Client: The target is a CdiI immunity protein domain-containing protein from Paraburkholderia, possibly a single domain of it: MVDGEEYGNLTGLIRSRFHEDFDLFGNSVEELVSSYTAKMSTTDIDALMSDIDSFKADYPETLDSEFKERFGRQFDPVLWGYTTASFLDEVKRLLSE

The starting binder is this nanobody: EVQLVESGGGLVQPGGSLTLSCAASGSTFSIFLMAWYRQAPGKKRELVAGINIGGIIYYADSVKGRFTISRDNAKNSVYLQMNSLRAEDTAVYYCAVNLSPYSLKLHWGQGTLVTVSS

Predicted complex (target, then binder):
Amino acid sequence: MVDGEEYGNLTGLIRSRFHEDFDLFGNSVEELVSSYTAKMSTTDIDALMSDIDSFKADYPETLDSEFKERFGRQFDPVLWGYTTASFLDEVKRLLSE
Amino acid sequence: EVQLVESGGGLVQPGGSLTLSCAASGSTFSIFLMAWYRQAPGKKRELVAGINIGGIIYYADSVKGRFTISRDNAKNSVYLQMNSLRAEDTAVYYCAVNLSPYSLKLHWGQGTLVTVSS
Repeated sequence: MVDGEEYGNLTGLIRSRFHEDFDLFGNSVEELVSSYTAKMSTTDIDALMSDIDSFKADYPETLDSEFKERFGRQFDPVLWGYTTASFLDEVKRLLSE
Repeated sequence: EVQLVESGGGLVQPGGSLTLSCAASGSTFSIFLMAWYRQAPGKKRELVAGINIGGIIYYADSVKGRFTISRDNAKNSVYLQMNSLRAEDTAVYYCAVNLSPYSLKLHWGQGTLVTVSS
């Protein structure tokens, strides 16, 4: 079975907003998420939330290492005082507002 | 306003070692995160290593086992010991700090050039 772009909406969020130049869009997780979602449809937001849920469900015991492998060169939430799970939960919370 | 001064860059042969240093100066405040980034010609700046005030450390996979980050909180300084250097480690290395976990803002140094060449 070949998945399409695995977690494509989550990847898009992280790589466009949570990188070395992220202060161009804001200085908080809330501001960065809001800047990304400002022009997203409800369908795209739902797909992003689904990506987060799937990522957590697919890697329940390796969440930190899997996130680091895919995104750690841009952003590692643990350095900023989150766990990977708490970071992803915060993003979902912000998307549901 | 915090000022960051990097030092320790230079020319080194493959297999050699360098220690980069970064001293933060300014008002008296705790620094939450201290990190090293690098930017090679034609590439985006990437996180190489980071250490927060709680002792949590990150290394990029490409440098793990060869580079060691440490910090001296009394001196507001961060260090990067680089061993077993390779040509692909050639880059401008930037010190970056974050002052508070309630913000994602980074303050950047001017950069120091590391060239690994025979």

Where do they meet?

Consultant: The binder's CDR1 and CDR2 lie against target Leu79, Trp80 and their neighbors, while CDR3 reaches Phe22, Asn27 and Trp80. Its framework meets target Glu20, Lys68 and Arg73. Numbering is sequential along each chain, with no antibody scheme. All structures and binding effects here are computed, and none has been measured.

Client: The first trial is Tyr58His in the binder's CDR2. What happens?

Consultant: Tyr58 rests against target Lys68, Gly72, Asp76 and Leu79, and hydrogen-bonds to the Gly72 backbone. The replacement is predicted to strengthen binding, so this design becomes the parent, the basis for further changes. Histidine keeps those contacts and adds a hydrogen bond to Asp76, probably because its ring nitrogen suits the nearby carboxylate.

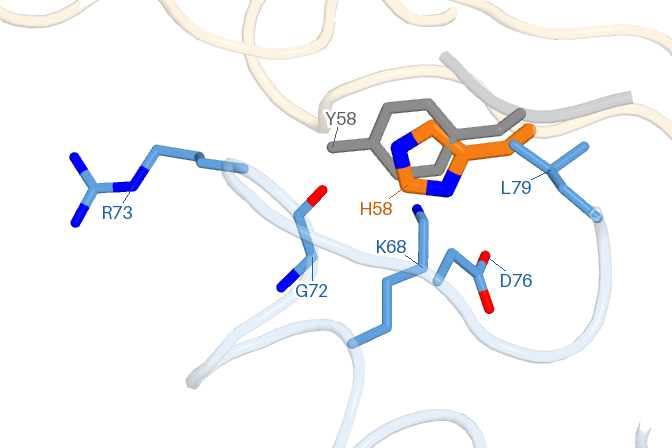
Tyr58His, with the old side chain gray, the new one orange, and target Lys68, Gly72, Arg73, Asp76 and Leu79 blue. Here and below, any dashes link polar atoms that lie close in one sampled model; the discussion ignores those that don't recur across predictions.

Client: What about Leu33Ile in CDR1?

Consultant: Leu33 touches target Leu79 and Trp80. The variant ranks about the same, and the parent stays. Isoleucine covers both residues too. Gains elsewhere, including a hydrogen bond from binder Tyr37 to the target Gln74 backbone, may offset binder His58 losing its hold on target Gly72.

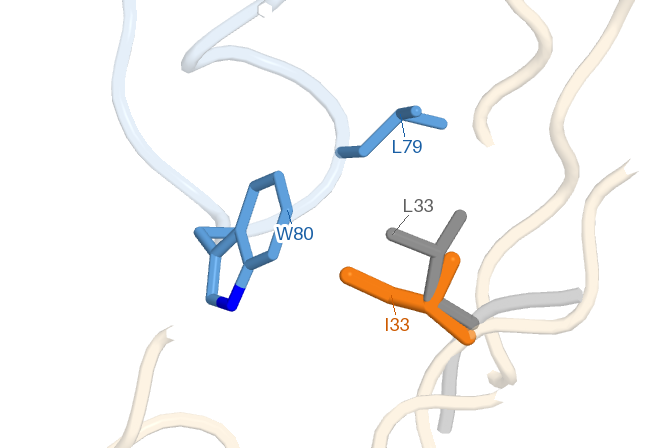
Leu33Ile beside target Leu79 and Trp80.

Client: And Tyr102His in CDR3?

Consultant: Tyr102 only grazes target Asn27. Predicted binding is essentially unchanged, so tyrosine remains. Histidine is just as peripheral, suggesting that neither ring contributes much.

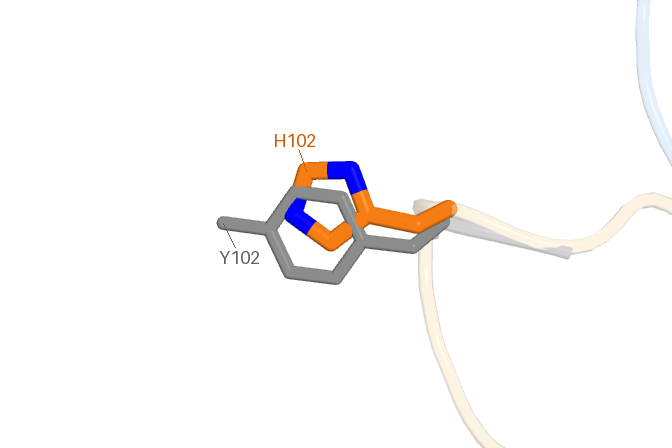
Tyr102His, with no target residue near enough to draw.

Client: How does Leu33Trp/Ser103Phe fare?

Consultant: Leu33 lies on target Leu79 and Trp80, while Ser103 in CDR3 brushes target Asn27 and Trp80. The pair ranks far worse and is dropped. No reliable pose emerges, so new contacts are unknown. Two large rings may crowd the interface, but neither can be blamed alone.

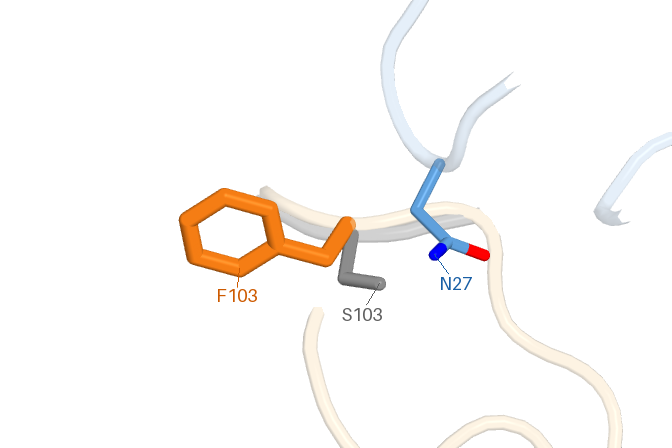
Ser103Phe near target Asn27, overlaid on the parent's pose.

Client: What does Ile51Met/Leu104Tyr do?

Consultant: Ile51 in CDR2 hardly reaches target Leu79. Leu104 in CDR3 nestles among target Phe18, Phe22, Ser28, Val29 and Trp80, with a backbone hydrogen bond to Asn27. These replacements are predicted to weaken binding greatly, and the parent stands. The binder cannot be placed with confidence. Tyrosine may be too long and polar for that largely hydrophobic pocket, though methionine could contribute.

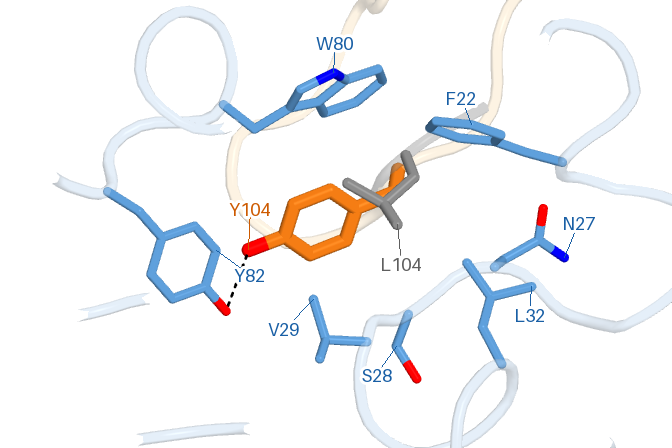
Leu104Tyr among target Phe22, Asn27, Val29, Trp80 and their neighbors.

Client: And Asn52Val/Leu104Thr?

Consultant: Asn52 in CDR2 hydrogen-bonds to the target Leu79 backbone, and Leu104 occupies the pocket just described. This variant ranks far worse and is set aside, with no dependable pose. Valine cannot make a side-chain hydrogen bond, and threonine offers less nonpolar surface than leucine, so either could be responsible.

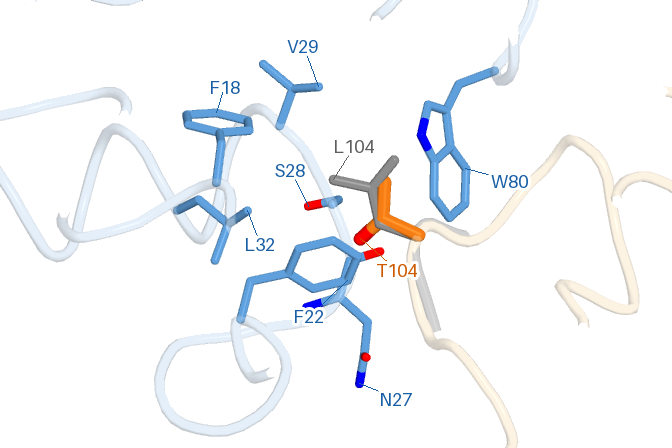
Leu104Thr on the parent's pose, amid target residues including Phe18, Phe22, Val29 and Trp80.

Client: What comes of Ile56Val in CDR2?

Consultant: Ile56 leans on target Val78. The ranking hardly moves, and the parent keeps isoleucine. Valine still reaches Val78, so the extra carbon seems dispensable.

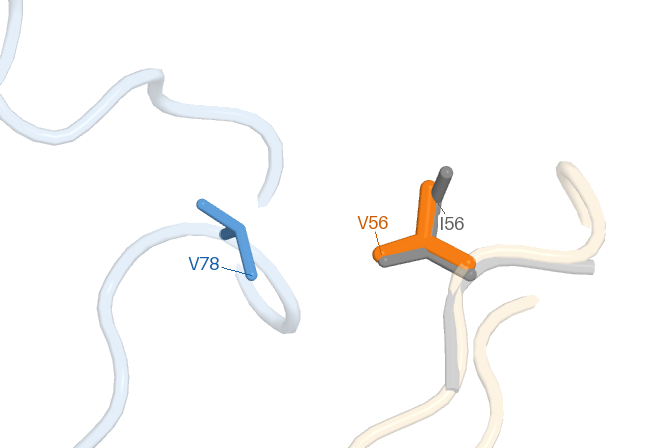
Ile56Val beside target Val78.

Client: How about Gly50Trp, also in CDR2?

Consultant: Gly50 makes only glancing contact with target Leu79. Tryptophan is predicted to weaken binding sharply and is not kept. The pose becomes uncertain, perhaps because there is no room here for a large side chain.

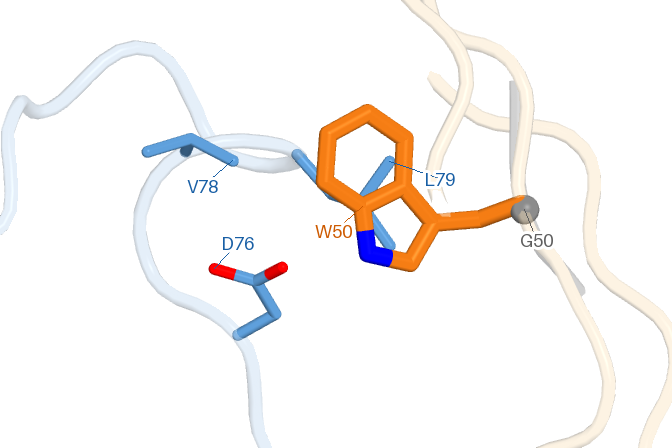
Gly50Trp overlaid on the parent's pose, with target Asp76, Val78 and Leu79.

Client: What happens with Leu33Ser/Gly50Ile?

Consultant: Leu33 contacts target Leu79 and Trp80, and Gly50 skims Leu79. The combination ranks far worse, leaving the parent in place. Without a trustworthy pose, I can only infer that serine gives up hydrophobic contact, that isoleucine crowds its surroundings, or both.

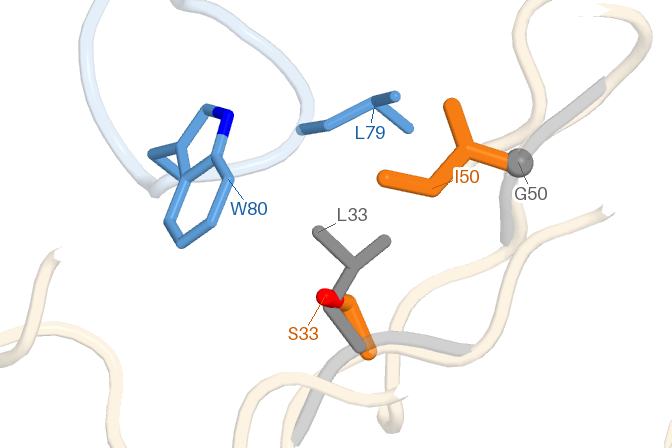
Leu33Ser/Gly50Ile on the parent's pose, beside target Leu79 and Trp80.

Client: And Ile57Val/Asn98Met?

Consultant: Ile57 in CDR2 scarcely meets target Leu79, and Asn98 in CDR3 sits against target Trp80. This pair ranks better and becomes the parent. Val57 stays marginal, while Met98 reaches both Phe22 and Trp80 of the target. A flexible, nonpolar side chain plausibly suits those aromatic rings, although the trial does not separate the two replacements.

Elsewhere, binder Phe32 gains contact with target Leu79, binder Glu46 forms a salt bridge with target Arg73, and binder Asn52 hydrogen-bonds to the target Val78 backbone. In exchange, binder Leu33 and Leu106 leave target Trp80, and binder Leu104 leaves target Val29.

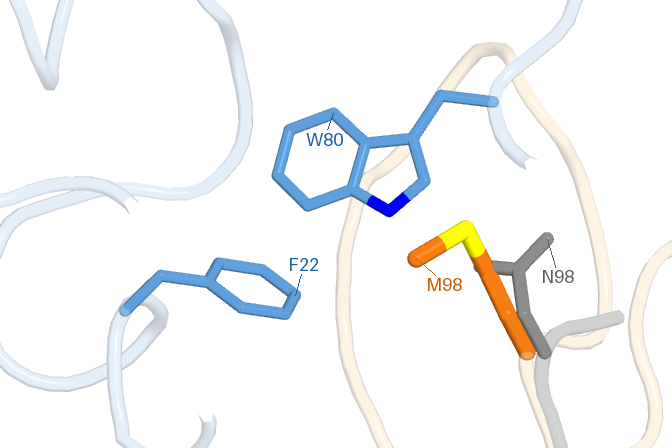
Asn98Met with target Phe22 and Trp80.

Client: What about His58Glu/Met98Tyr?

Consultant: His58 hydrogen-bonds to target Asp76 and the Gly72 backbone, while Met98 touches target Phe22 and Trp80. A large weakening of binding is predicted, so both parent residues stay. No convincing pose is found. Glutamate might be repelled by Asp76, and rigid tyrosine might not fit where methionine can bend.

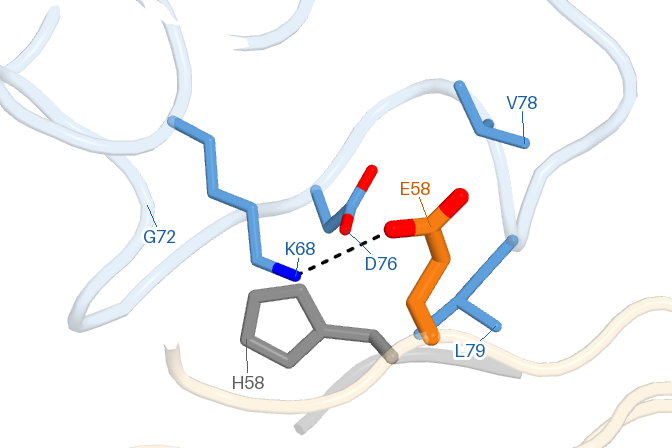
His58Glu near target Lys68, Gly72, Asp76, Val78 and Leu79.

Client: How does Ser103Tyr do?

Consultant: Ser103 is only just in reach of target Asn27. The variant ranks far better and is the new parent. Tyrosine lies against Asn27 and hydrogen-bonds to it, so its length and hydroxyl probably turn a marginal position into a useful one. Binder Leu47 also gains contact with target Gln74, while binder Lys105 loses a salt bridge to target Asp23. The earlier Phe103 came with Trp33, so it cannot tell us how much the hydroxyl matters.

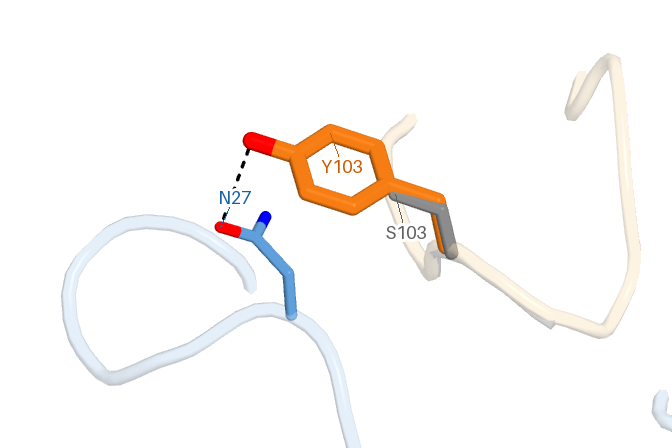
Ser103Tyr beside target Asn27.

Client: What is the effect of Leu33Ile/Leu104Phe?

Consultant: In this parent, Leu33 touches target Leu79. Leu104 touches target Phe22, Asn27, Ser28 and Trp80, and its backbone hydrogen-bonds to Asn27. The pair ranks far worse and is discarded. Yet Ile33 adds target Trp80, Phe104 adds target Val29, and the Lys105 salt bridge returns. Losses elsewhere may matter more: binder Phe32 and Leu47 part from target Leu79 and Gln74, respectively, and binder Leu106 loses its backbone hydrogen bond to target Asp23.

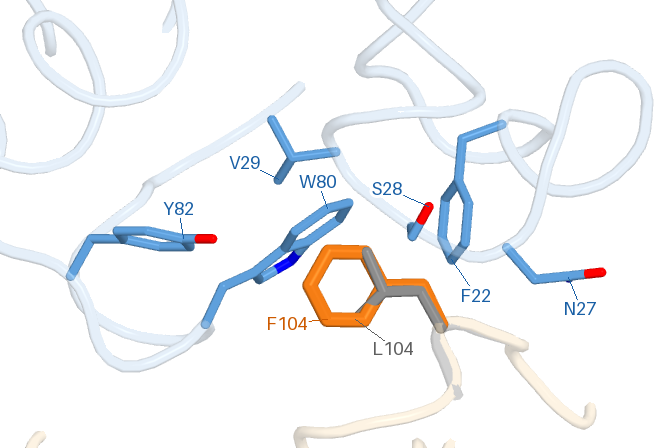
Leu104Phe among target Phe22, Asn27, Ser28, Val29, Trp80 and Tyr82.

Client: And Leu33Met?

Consultant: Leu33 rests on target Leu79. The result is roughly level with the parent, which is retained. Methionine preserves that hydrophobic contact, apparently well enough, even though binder Phe32 and Asn52 lose their interactions with Leu79.

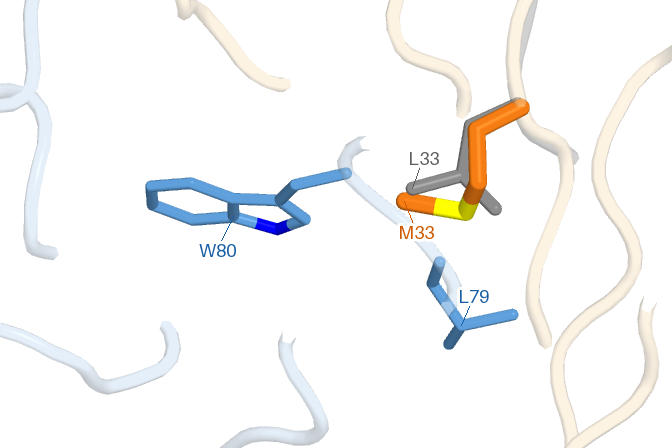
Leu33Met beside target Leu79 and Trp80.

Client: What does Leu104His do?

Consultant: Leu104 sits among target Phe22, Asn27, Ser28 and Trp80. Histidine is predicted to weaken binding greatly, so leucine stays. It keeps Phe22, Trp80 and the backbone-to-backbone bond with Asn27, but loses the other Asn27 hydrogen bond and the close fit against Asn27 and Ser28. Binder Leu47 and Leu106 also let go of target Gln74 and Asp23. A flat, polar ring seems poorly matched to this pocket.

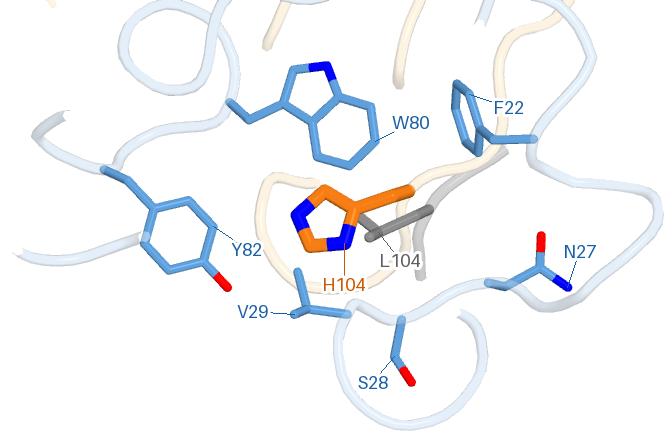
Leu104His amid target residues including Phe22, Asn27, Ser28 and Trp80.

Client: How about Gly50Tyr?

Consultant: Gly50 still lies at the edge of target Leu79. The replacement ranks far worse and is rejected. Again there is no reliable pose, which fits the idea from tryptophan and isoleucine that this position lacks room, or needs glycine's backbone flexibility.

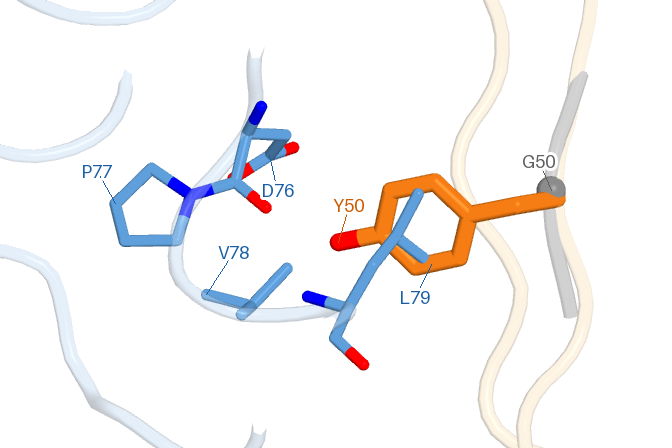
Gly50Tyr on the parent's pose, with target Asp76, Pro77, Val78 and Leu79.

Client: What comes of Ile56Val/Leu104Phe?

Consultant: Ile56 meets target Val78, and Leu104 fills the pocket by target Phe22 and Trp80. Predicted binding is much weaker, and the parent holds. Val56 keeps its contact, while Phe104 adds target Val29. Target Asp23 again trades its hydrogen bond with binder Leu106 for a salt bridge with binder Lys105. Since Ile56Val was neutral in an earlier parent, suspicion falls on phenylalanine.

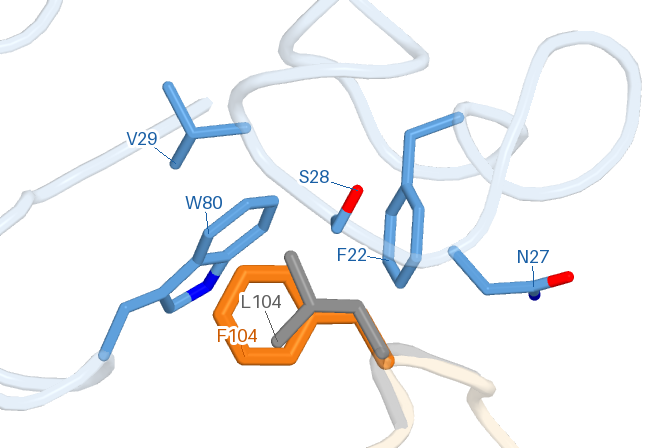
Leu104Phe with target Phe22, Asn27, Ser28, Val29 and Trp80.

Client: And Leu104Phe by itself?

Consultant: Leu104 starts with the same target neighbors, Phe22, Asn27, Ser28 and Trp80. The variant ranks far worse and is not adopted, so this replacement alone suffices for a large drop. Phenylalanine keeps those contacts and adds target Val29, and the Lys105 salt bridge reappears. However, binder Leu47 loses target Gln74, and the binder Leu106 backbone loses target Asp23. That hydrogen bond disappears in every Phe104 and His104 variant, suggesting that a ring here displaces the loop. More contacts at one residue need not mean a better interface.

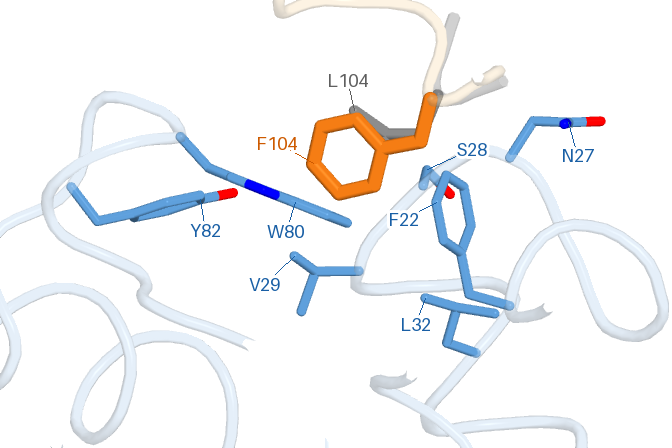
Leu104Phe surrounded by target residues including Phe22, Asn27, Val29, Leu32 and Trp80.

Client: Which design is best overall?

Consultant: The one carrying Ile57Val/Tyr58His/Asn98Met/Ser103Tyr. It ranks far better than the start and has a confidently predicted interface. Its sequence is: EVQLVESGGGLVQPGGSLTLSCAASGSTFSIFLMAWYRQAPGKKRELVAGINIGGIVHYADSVKGRFTISRDNAKNSVYLQMNSLRAEDTAVYYCAVMLSPYYLKLHWGQGTLVTVSS

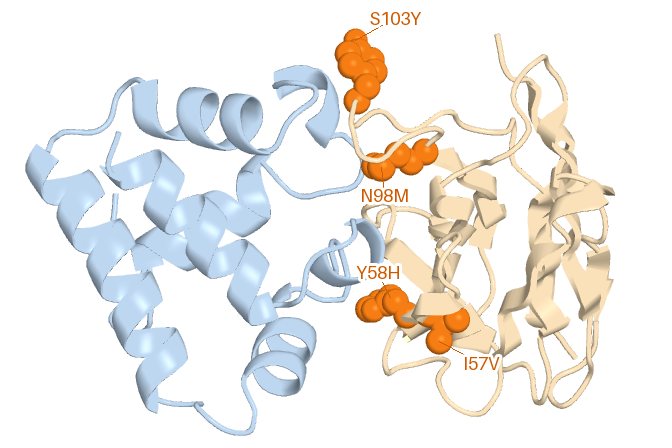
The whole final complex, with the target pale blue, the binder pale orange, and side chains that differ from the start as orange spheres.

Client: So what does this target want from a binder?

Consultant: In CDR3, the predictions favor leucine at 104 against target Phe22 and Trp80, and tyrosine at 103 to cover and hydrogen-bond target Asn27. Flexible, nonpolar methionine at 98 also appears suitable, though its gain came together with Val57. In CDR2, they favor histidine at 58 beside target Asp76, and glycine at 50. Binder position 33 accepts leucine, isoleucine or methionine against target Leu79, and 56 accepts isoleucine or valine against target Val78.

The best model also has hydrogen bonds from binder Asn52 and the backbones of Leu104 and Leu106, plus framework salt bridges to target Lys68 and Arg73. The predictions argue against bulk at binder position 50 and rings at 104. Tryptophan or serine at 33, valine at 52, glutamate at 58, tyrosine at 98 and threonine at 104 are also suspect, but only on the evidence of paired replacements.